# Designing a minibinder against a LysM protein

The binder covers a patch of helix and loops on the peptidoglycan-binding protein LysM from the Bacteroidota/Chlorobiota group. All structures and outcomes here are computed predictions, not assay measurements.

Target: MGIFEFIKNIGKAVGIGNEAEEIQAEIQQKLADQVEELTVTYAEGTVILTGTVADQAAREKAVLLAGNVKGVEKVDDRLTIRAPEPVFYTIQKGDTLSKIAREHYGDASKWKALFEANREVIEDPDLIYPGQRIRIPQDL

Starting binder: MKNLEILDENVDFKENEAFVLIEFEWDGKEYSLDGPVPLDEDGEVDWENAKSGKPRVYDLDGPPTRKVKMSDEMLKELIKKYKELQ

Backbone model:
Amino acid sequence: MGIFEFIKNIGKAVGIGNEAEEIQAEIQQKLADQVEELTVTYAEGTVILTGTVADQAAREKAVLLAGNVKGVEKVDDRLTIRAPEPVFYTIQKGDTLSKIAREHYGDASKWKALFEANREVIEDPDLIYPGQRIRIPQDL
Amino acid sequence: MKNLEILDENVDFKENEAFVLIEFEWDGKEYSLDGPVPLDEDGEVDWENAKSGKPRVYDLDGPPTRKVKMSDEMLKELIKKYKELQ
């Protein structure tokens, strides 16, 4: 949540009295399915954004699309970020954490990060069991 | 030793090591070796000093997959087979 300041006389020209509608259309057009339930309000140089965005990049882009409009001085960012889909993996016979890391990250040395991400269910990284389920973090 | 396969070898010159992932068959059982191994002055894996990187050897045949000790005989044969692939 935050209020971001913009230079009032810089940016895309939009119709006076139609600022909210035109900003909403621009954001929907440019971000498409990366934004859901978007509501835009505009009053006295302030744009308020509510809705759900796919990730932090989409959130930042929505703010920039709203703020780089002539007449806009502030963007009140009330967007929420959609929870990422979890990725789970079931340990197979012949797996090690290094092999799993290689297959999912392209880098076997990331086994330590994979272990730390699963400390609640893996007590010993040198002792893993086929059938055990673990999560594969997407931000390593 | 049979069927040695190098699955991953990620060289890090800043740390003067490579992270290796190698699978092989030894005495009728499946194993892997993974972990950091040092590089020599030519930037090649320094197998003479490989134990200093503390690589791990796993027995892959049973549930669970478990770490085992790397015998000197196993390491000697691994080095021989590794060099044959080079």

The binder has 86 residues, and every residue numbered above that belongs to the target. Each design is made from, and compared with, the best so far, called the parent.

## R56->L

Problem: In your opinion, does R56->L push predicted affinity up or down?

Solution: Down, sharply. From its strand, the binder's arginine hydrogen-bonds to S98, rests against W111 and forms a salt bridge with D126. Leucine only grazes D126. Those losses may contribute, or a branched, greasy side chain may suit this partly polar spot poorly.

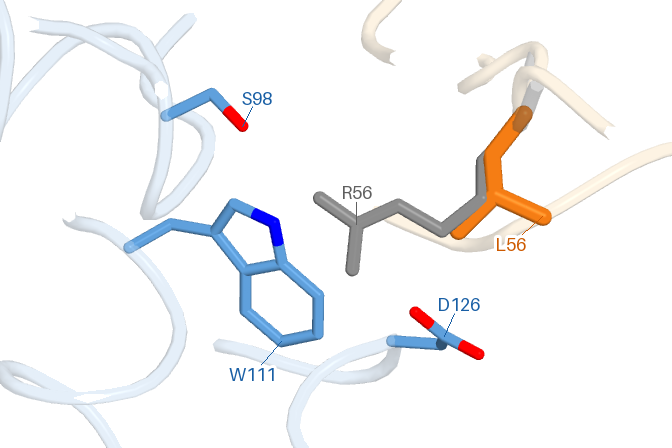
R56->L beside S98, W111 and D126, with the old side chain gray, the new one orange and target residues blue. Only one of the repeated predictions is pictured each time, with dashes for its possible hydrogen bonds; only those that persist from model to model count as bonds in the text.

## P64->A

Problem: Tell me plainly, does P64->A help or harm predicted binding?

Solution: It helps. This loop proline touches L127 and Y129, while alanine keeps only Y129. Binder P63 loses its packing on P130, but T65 now settles against T96 and I128. Removing proline's rigid ring may let the loop seat better. This design becomes the parent.

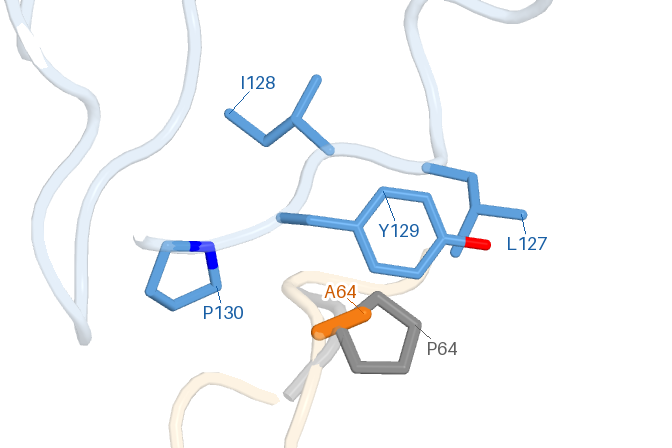
P64->A with L127, I128, Y129 and P130.

## L21->D and G62->Y

Problem: Do L21->D and G62->Y reduce predicted binding?

Solution: Yes, they do. Leucine on the second strand lies against S98, K99, R102 and A108. Aspartate forms salt bridges with K99 and R102 but leaves the other two, and the loop tyrosine finds no steady partner. Nonpolar packing may be worth more here than charge pairing, though either mutation could be responsible.

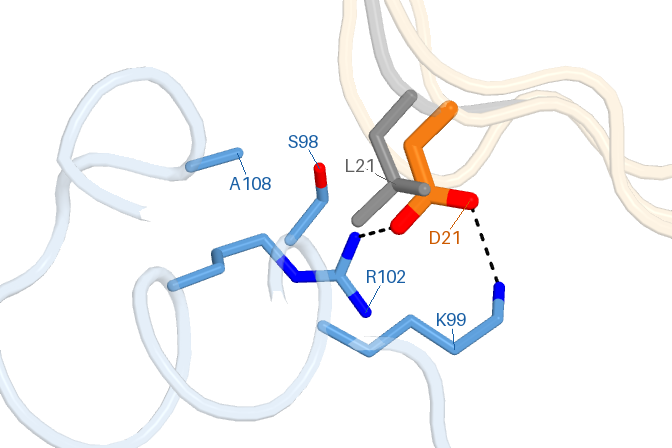
L21->D with S98, K99, R102 and A108.

## L7->W and R56->A

Problem: Could you say whether L7->W with R56->A is favourable for predicted binding?

Solution: It is neutral. Tryptophan keeps the first strand's backbone hydrogen bond to R102, while alanine gives up all of arginine's contacts. Unless tryptophan compensates, those contacts look dispensable, so the earlier setback may reflect leucine itself.

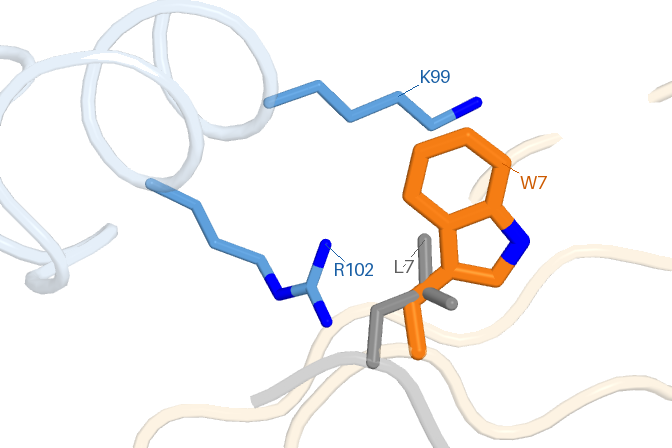
L7->W with K99 and R102.

## D27->E

Problem: How does D27->E compare with the parent in predicted affinity?

Solution: It matches closely. The loop residue grows longer but keeps its charge, and neither version steadily contacts the target.

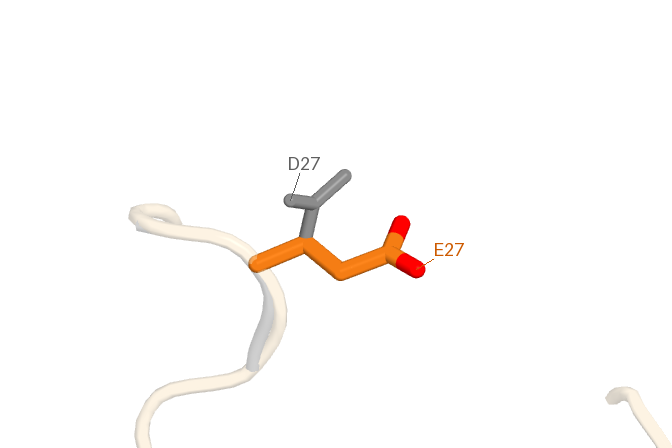
D27->E, with no target residue close enough to draw.

## V20->I

Problem: Does V20->I enhance predicted binding?

Solution: No, it is essentially unaltered. Strand side chains alternate in direction, so position 20, between two interface residues, probably faces away. Neither valine nor isoleucine engages the target.

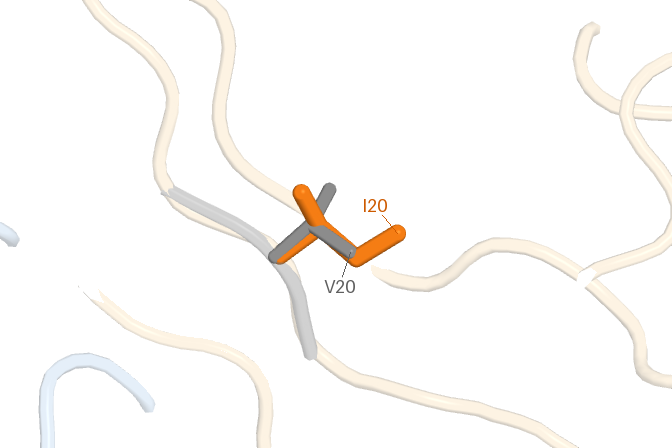
V20->I, with no target residue close enough to draw.

## S32->M and D34->I

Problem: Would you expect S32->M with D34->I to push affinity up or down?

Solution: Far down, in the prediction. On the parent's third strand, S32 skims T96 and D34 hydrogen-bonds to S98. The new complex cannot be placed reliably, so its contacts are unknown. Greasy side chains may be poor partners for these target hydroxyls.

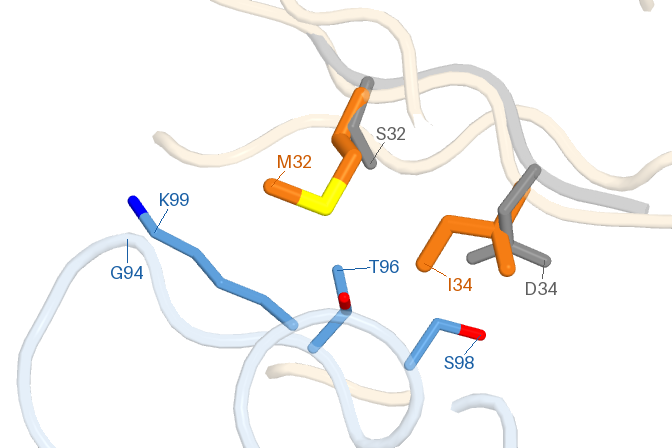
S32->M and D34->I laid onto the parent's pose, with G94, T96, S98 and K99.

## D34->L and K67->H

Problem: Do D34->L and K67->H help or harm predicted binding?

Solution: They harm it greatly, again leaving the binding arrangement uncertain. Leucine cannot reproduce aspartate's hydrogen bond to S98, and mostly uncharged histidine is a weak substitute in the loop lysine's salt bridge with D126. Both designs that replace D34 suffer, which implicates it without isolating it.

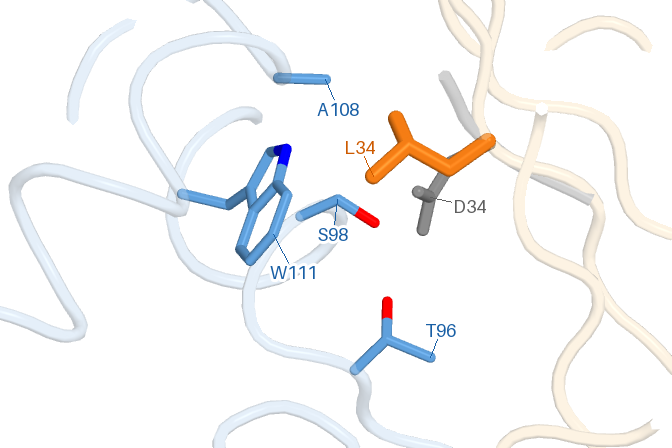
D34->L with T96, S98, A108 and W111.

## E30->T and P63->E

Problem: Do E30->T and P63->E reduce predicted binding?

Solution: No, they increase it. Strand position 30 stays clear of the target, and loop position 63 still only brushes Y129 and P130. Elsewhere, binder D8 trades A108 for a salt bridge with R102, F19 reaches S98, and D34 hydrogen-bonds to T96. The same shifts accompany the neutral L7->W and R56->A design, so contacts do not explain the gain. Both mutations join P64->A in the new parent.

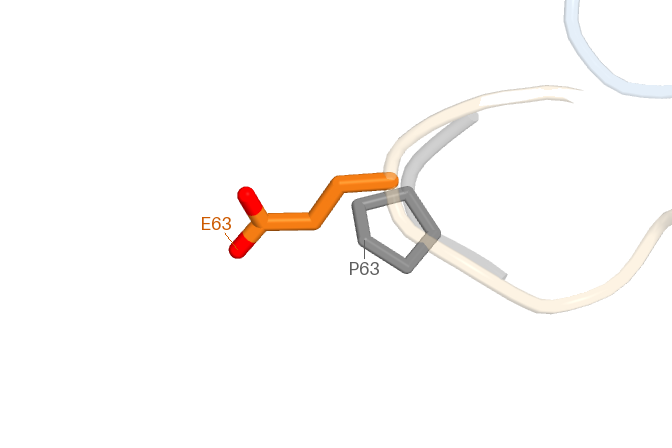
P63->E, with no target residue close enough to draw.

## D8->N and L21->K

Problem: Is D8->N with L21->K a favourable change for predicted binding?

Solution: No, it is strongly unfavourable. Asparagine touches R102 and A108 but cannot form a salt bridge. Lysine keeps only K99 of leucine's partners, and binder E23 loses its salt bridge to K99. Lost packing and extra positive charge beside K99 and R102 are plausible causes.

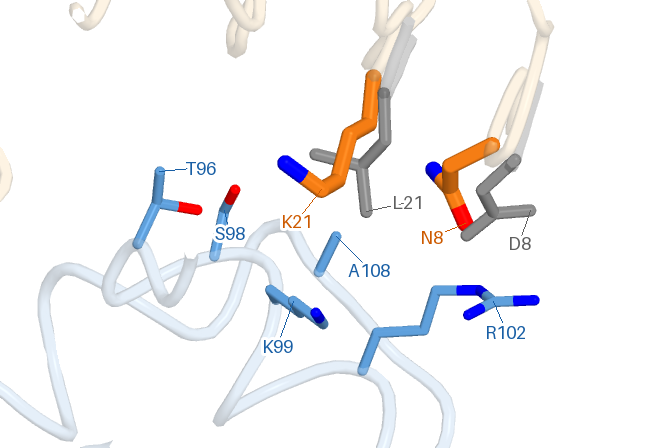
D8->N and L21->K with S98, K99, R102 and A108.

## F19->L and T65->H

Problem: How does F19->L with T65->H compare with the parent in predicted affinity?

Solution: It falls short. Phenylalanine on the second strand spans S98, A108, S109 and W111, while leucine reaches only S109. In the loop, histidine keeps threonine's hydrogen bonds to the D95 and I128 backbones and adds one to G94. It trades packing on I128 for K93, G94, D95 and P130. Either mutation could carry the cost.

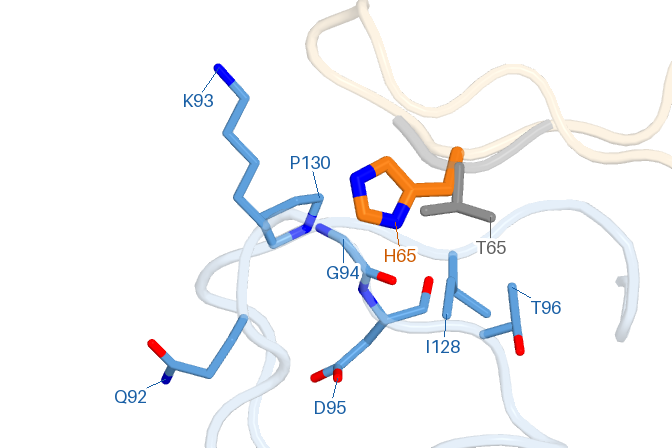
T65->H with K93, G94, D95, I128 and P130.

## E23->Q

Problem: Does E23->Q enhance predicted binding?

Solution: No, it stays about the same. This strand residue's salt bridge with K99 becomes a hydrogen bond, suggesting that a neutral polar partner is enough.

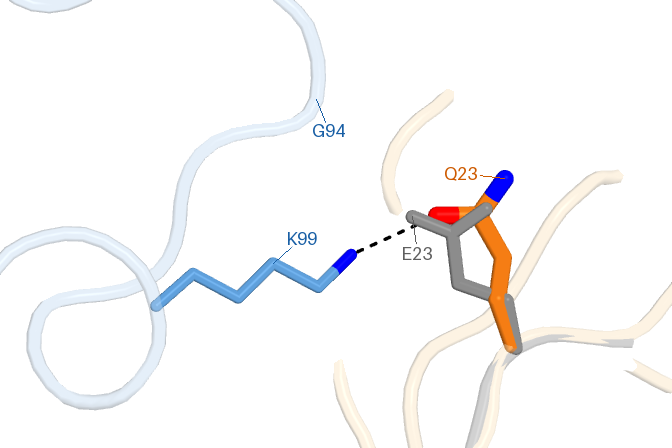
E23->Q with G94 and K99.

## S32->A and L78->I

Problem: Do S32->A and L78->I move predicted affinity up or down?

Solution: Neither direction, it seems. Alanine, like serine, only skims T96, and helix position 78 is off the interface. Binder D8 lets go of R102 while N10 hydrogen-bonds to it, perhaps an even trade.

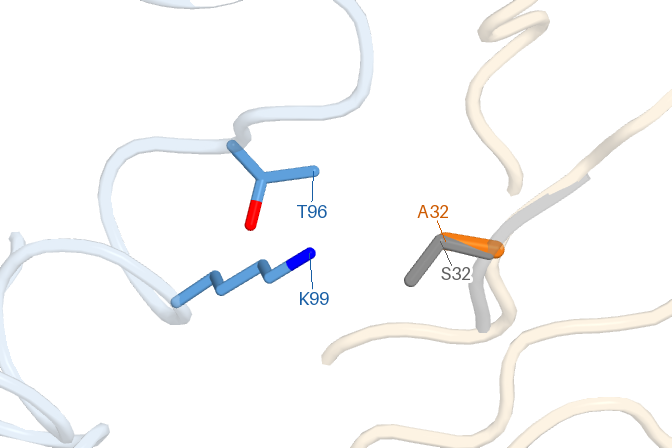
S32->A with T96 and K99.

## P55->T and D61->S

Problem: Do P55->T and D61->S help or harm predicted binding?

Solution: Neither, really. Loop position 55 has no steady contact either way. Binder D61 hardly reaches K93, whereas S61 and neighbouring G62 make backbone hydrogen bonds to it, with no evident benefit.

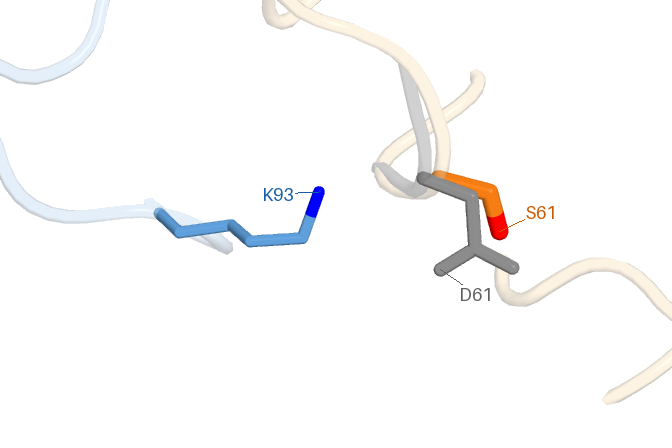
D61->S with K93.

## L7->R

Problem: Does L7->R reduce predicted binding?

Solution: No, binding holds. The backbone hydrogen bond to R102 fades to a glancing contact, so it appears to contribute little.

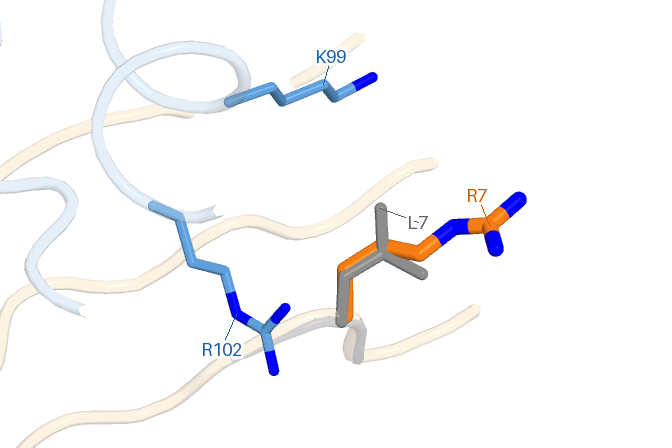
L7->R with K99 and R102.

## S32->A

Problem: Could you say whether S32->A alone is favourable for predicted binding?

Solution: It is neutral. Alanine still skims T96, so serine's hydroxyl seems unnecessary. Binder D8 again loses its salt bridge with R102, while K14 gains one with D107.

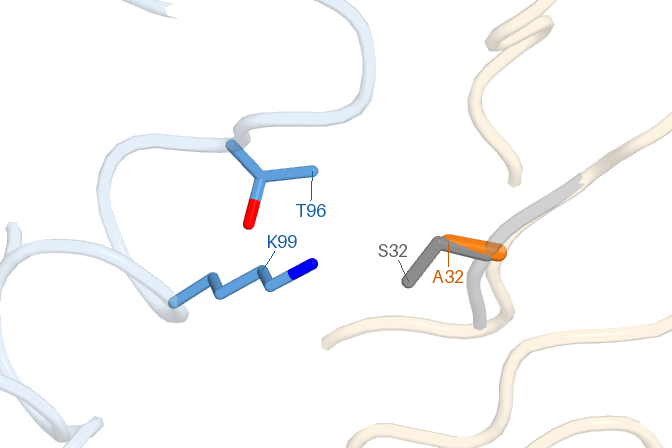
S32->A with T96 and K99.

## L7->M

Problem: How does L7->M compare with the parent in predicted affinity?

Solution: It matches closely. Methionine loses the backbone bond to R102 and has no steady contact, further evidence that this position is permissive.

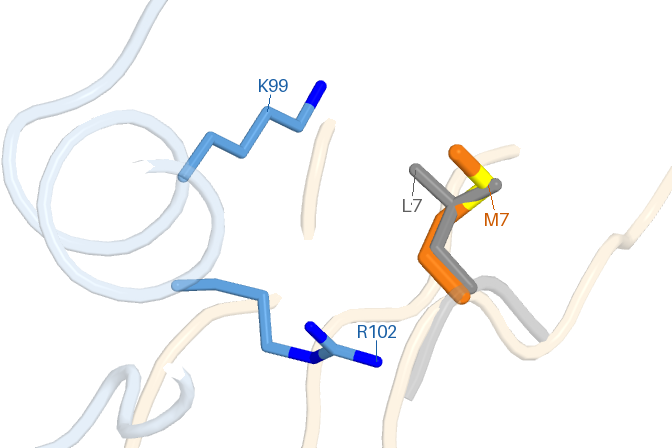
L7->M with K99 and R102.

## V37->I and D61->S

Problem: Do V37->I and D61->S enhance predicted binding?

Solution: No, it is essentially unaltered. Strand position 37 stays off the interface, and serine again makes a backbone hydrogen bond to K93. An added bond need not make a better design.

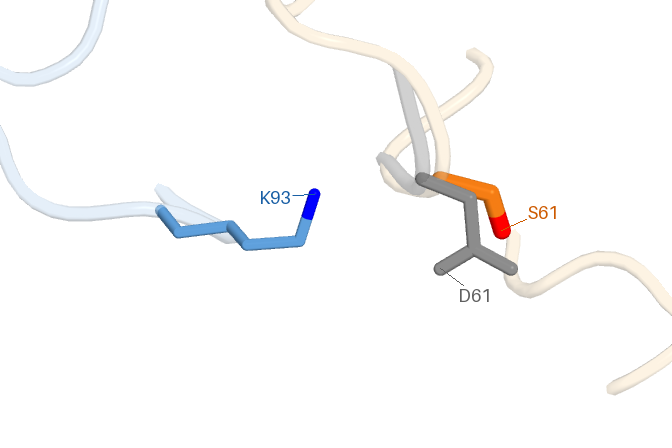
D61->S with K93.

## F19->I

Problem: In your opinion, does F19->I push predicted affinity up or down?

Solution: Neither, it seems. Isoleucine leaves S98 and W111 but keeps A108 and S109, so the aromatic ring looks optional. The earlier drop with F19->L may therefore come from losing A108 as well, or from the accompanying T65->H.

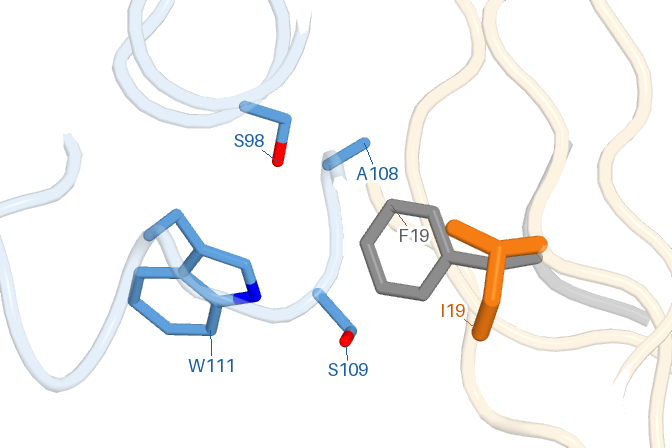
F19->I with S98, A108, S109 and W111.

## The best design

The best design carries E30->T, P63->E and P64->A. It is predicted to bind far better than the starting binder, with a confidently modelled interface.

Final binder: MKNLEILDENVDFKENEAFVLIEFEWDGKTYSLDGPVPLDEDGEVDWENAKSGKPRVYDLDGEATRKVKMSDEMLKELIKKYKELQ

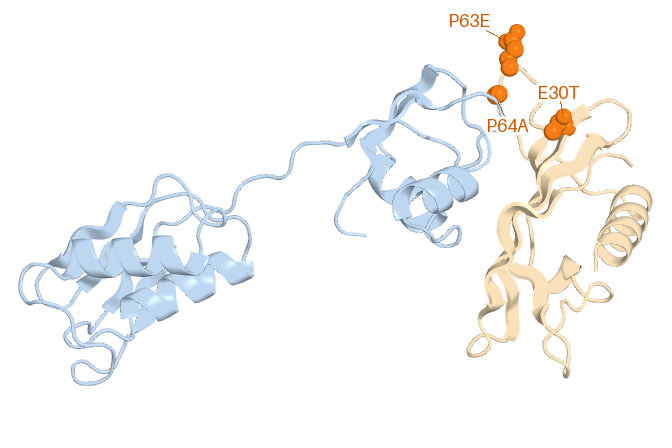
The whole final complex, with the target pale blue, the binder pale orange and side chains that differ from the start as orange spheres.

## What this target wants

The predictions favour nonpolar side chains on the binder's second strand: leucine at 21 against S98, K99, R102 and A108, and phenylalanine or isoleucine at 19 over A108 and S109. They favour polar partners nearby, with aspartate at 34 beside T96 and S98, and glutamate or glutamine at 23 facing K99.

Along the target's D126 to Y129 stretch, the best model uses binder Y58 and K67 against D126, T65 for backbone pairing with I128, and R66 against L127. Y58 and R66 are never varied. Alanine is favoured over proline at 64, while T30 and E63 are supported only as a pair. Position 7 accepts varied side chains.

The predictions argue against leucine at 56, although alanine is tolerated there alongside W7. They also discourage charge at 21 and greasy residues at 34, though those warnings rest on paired mutations.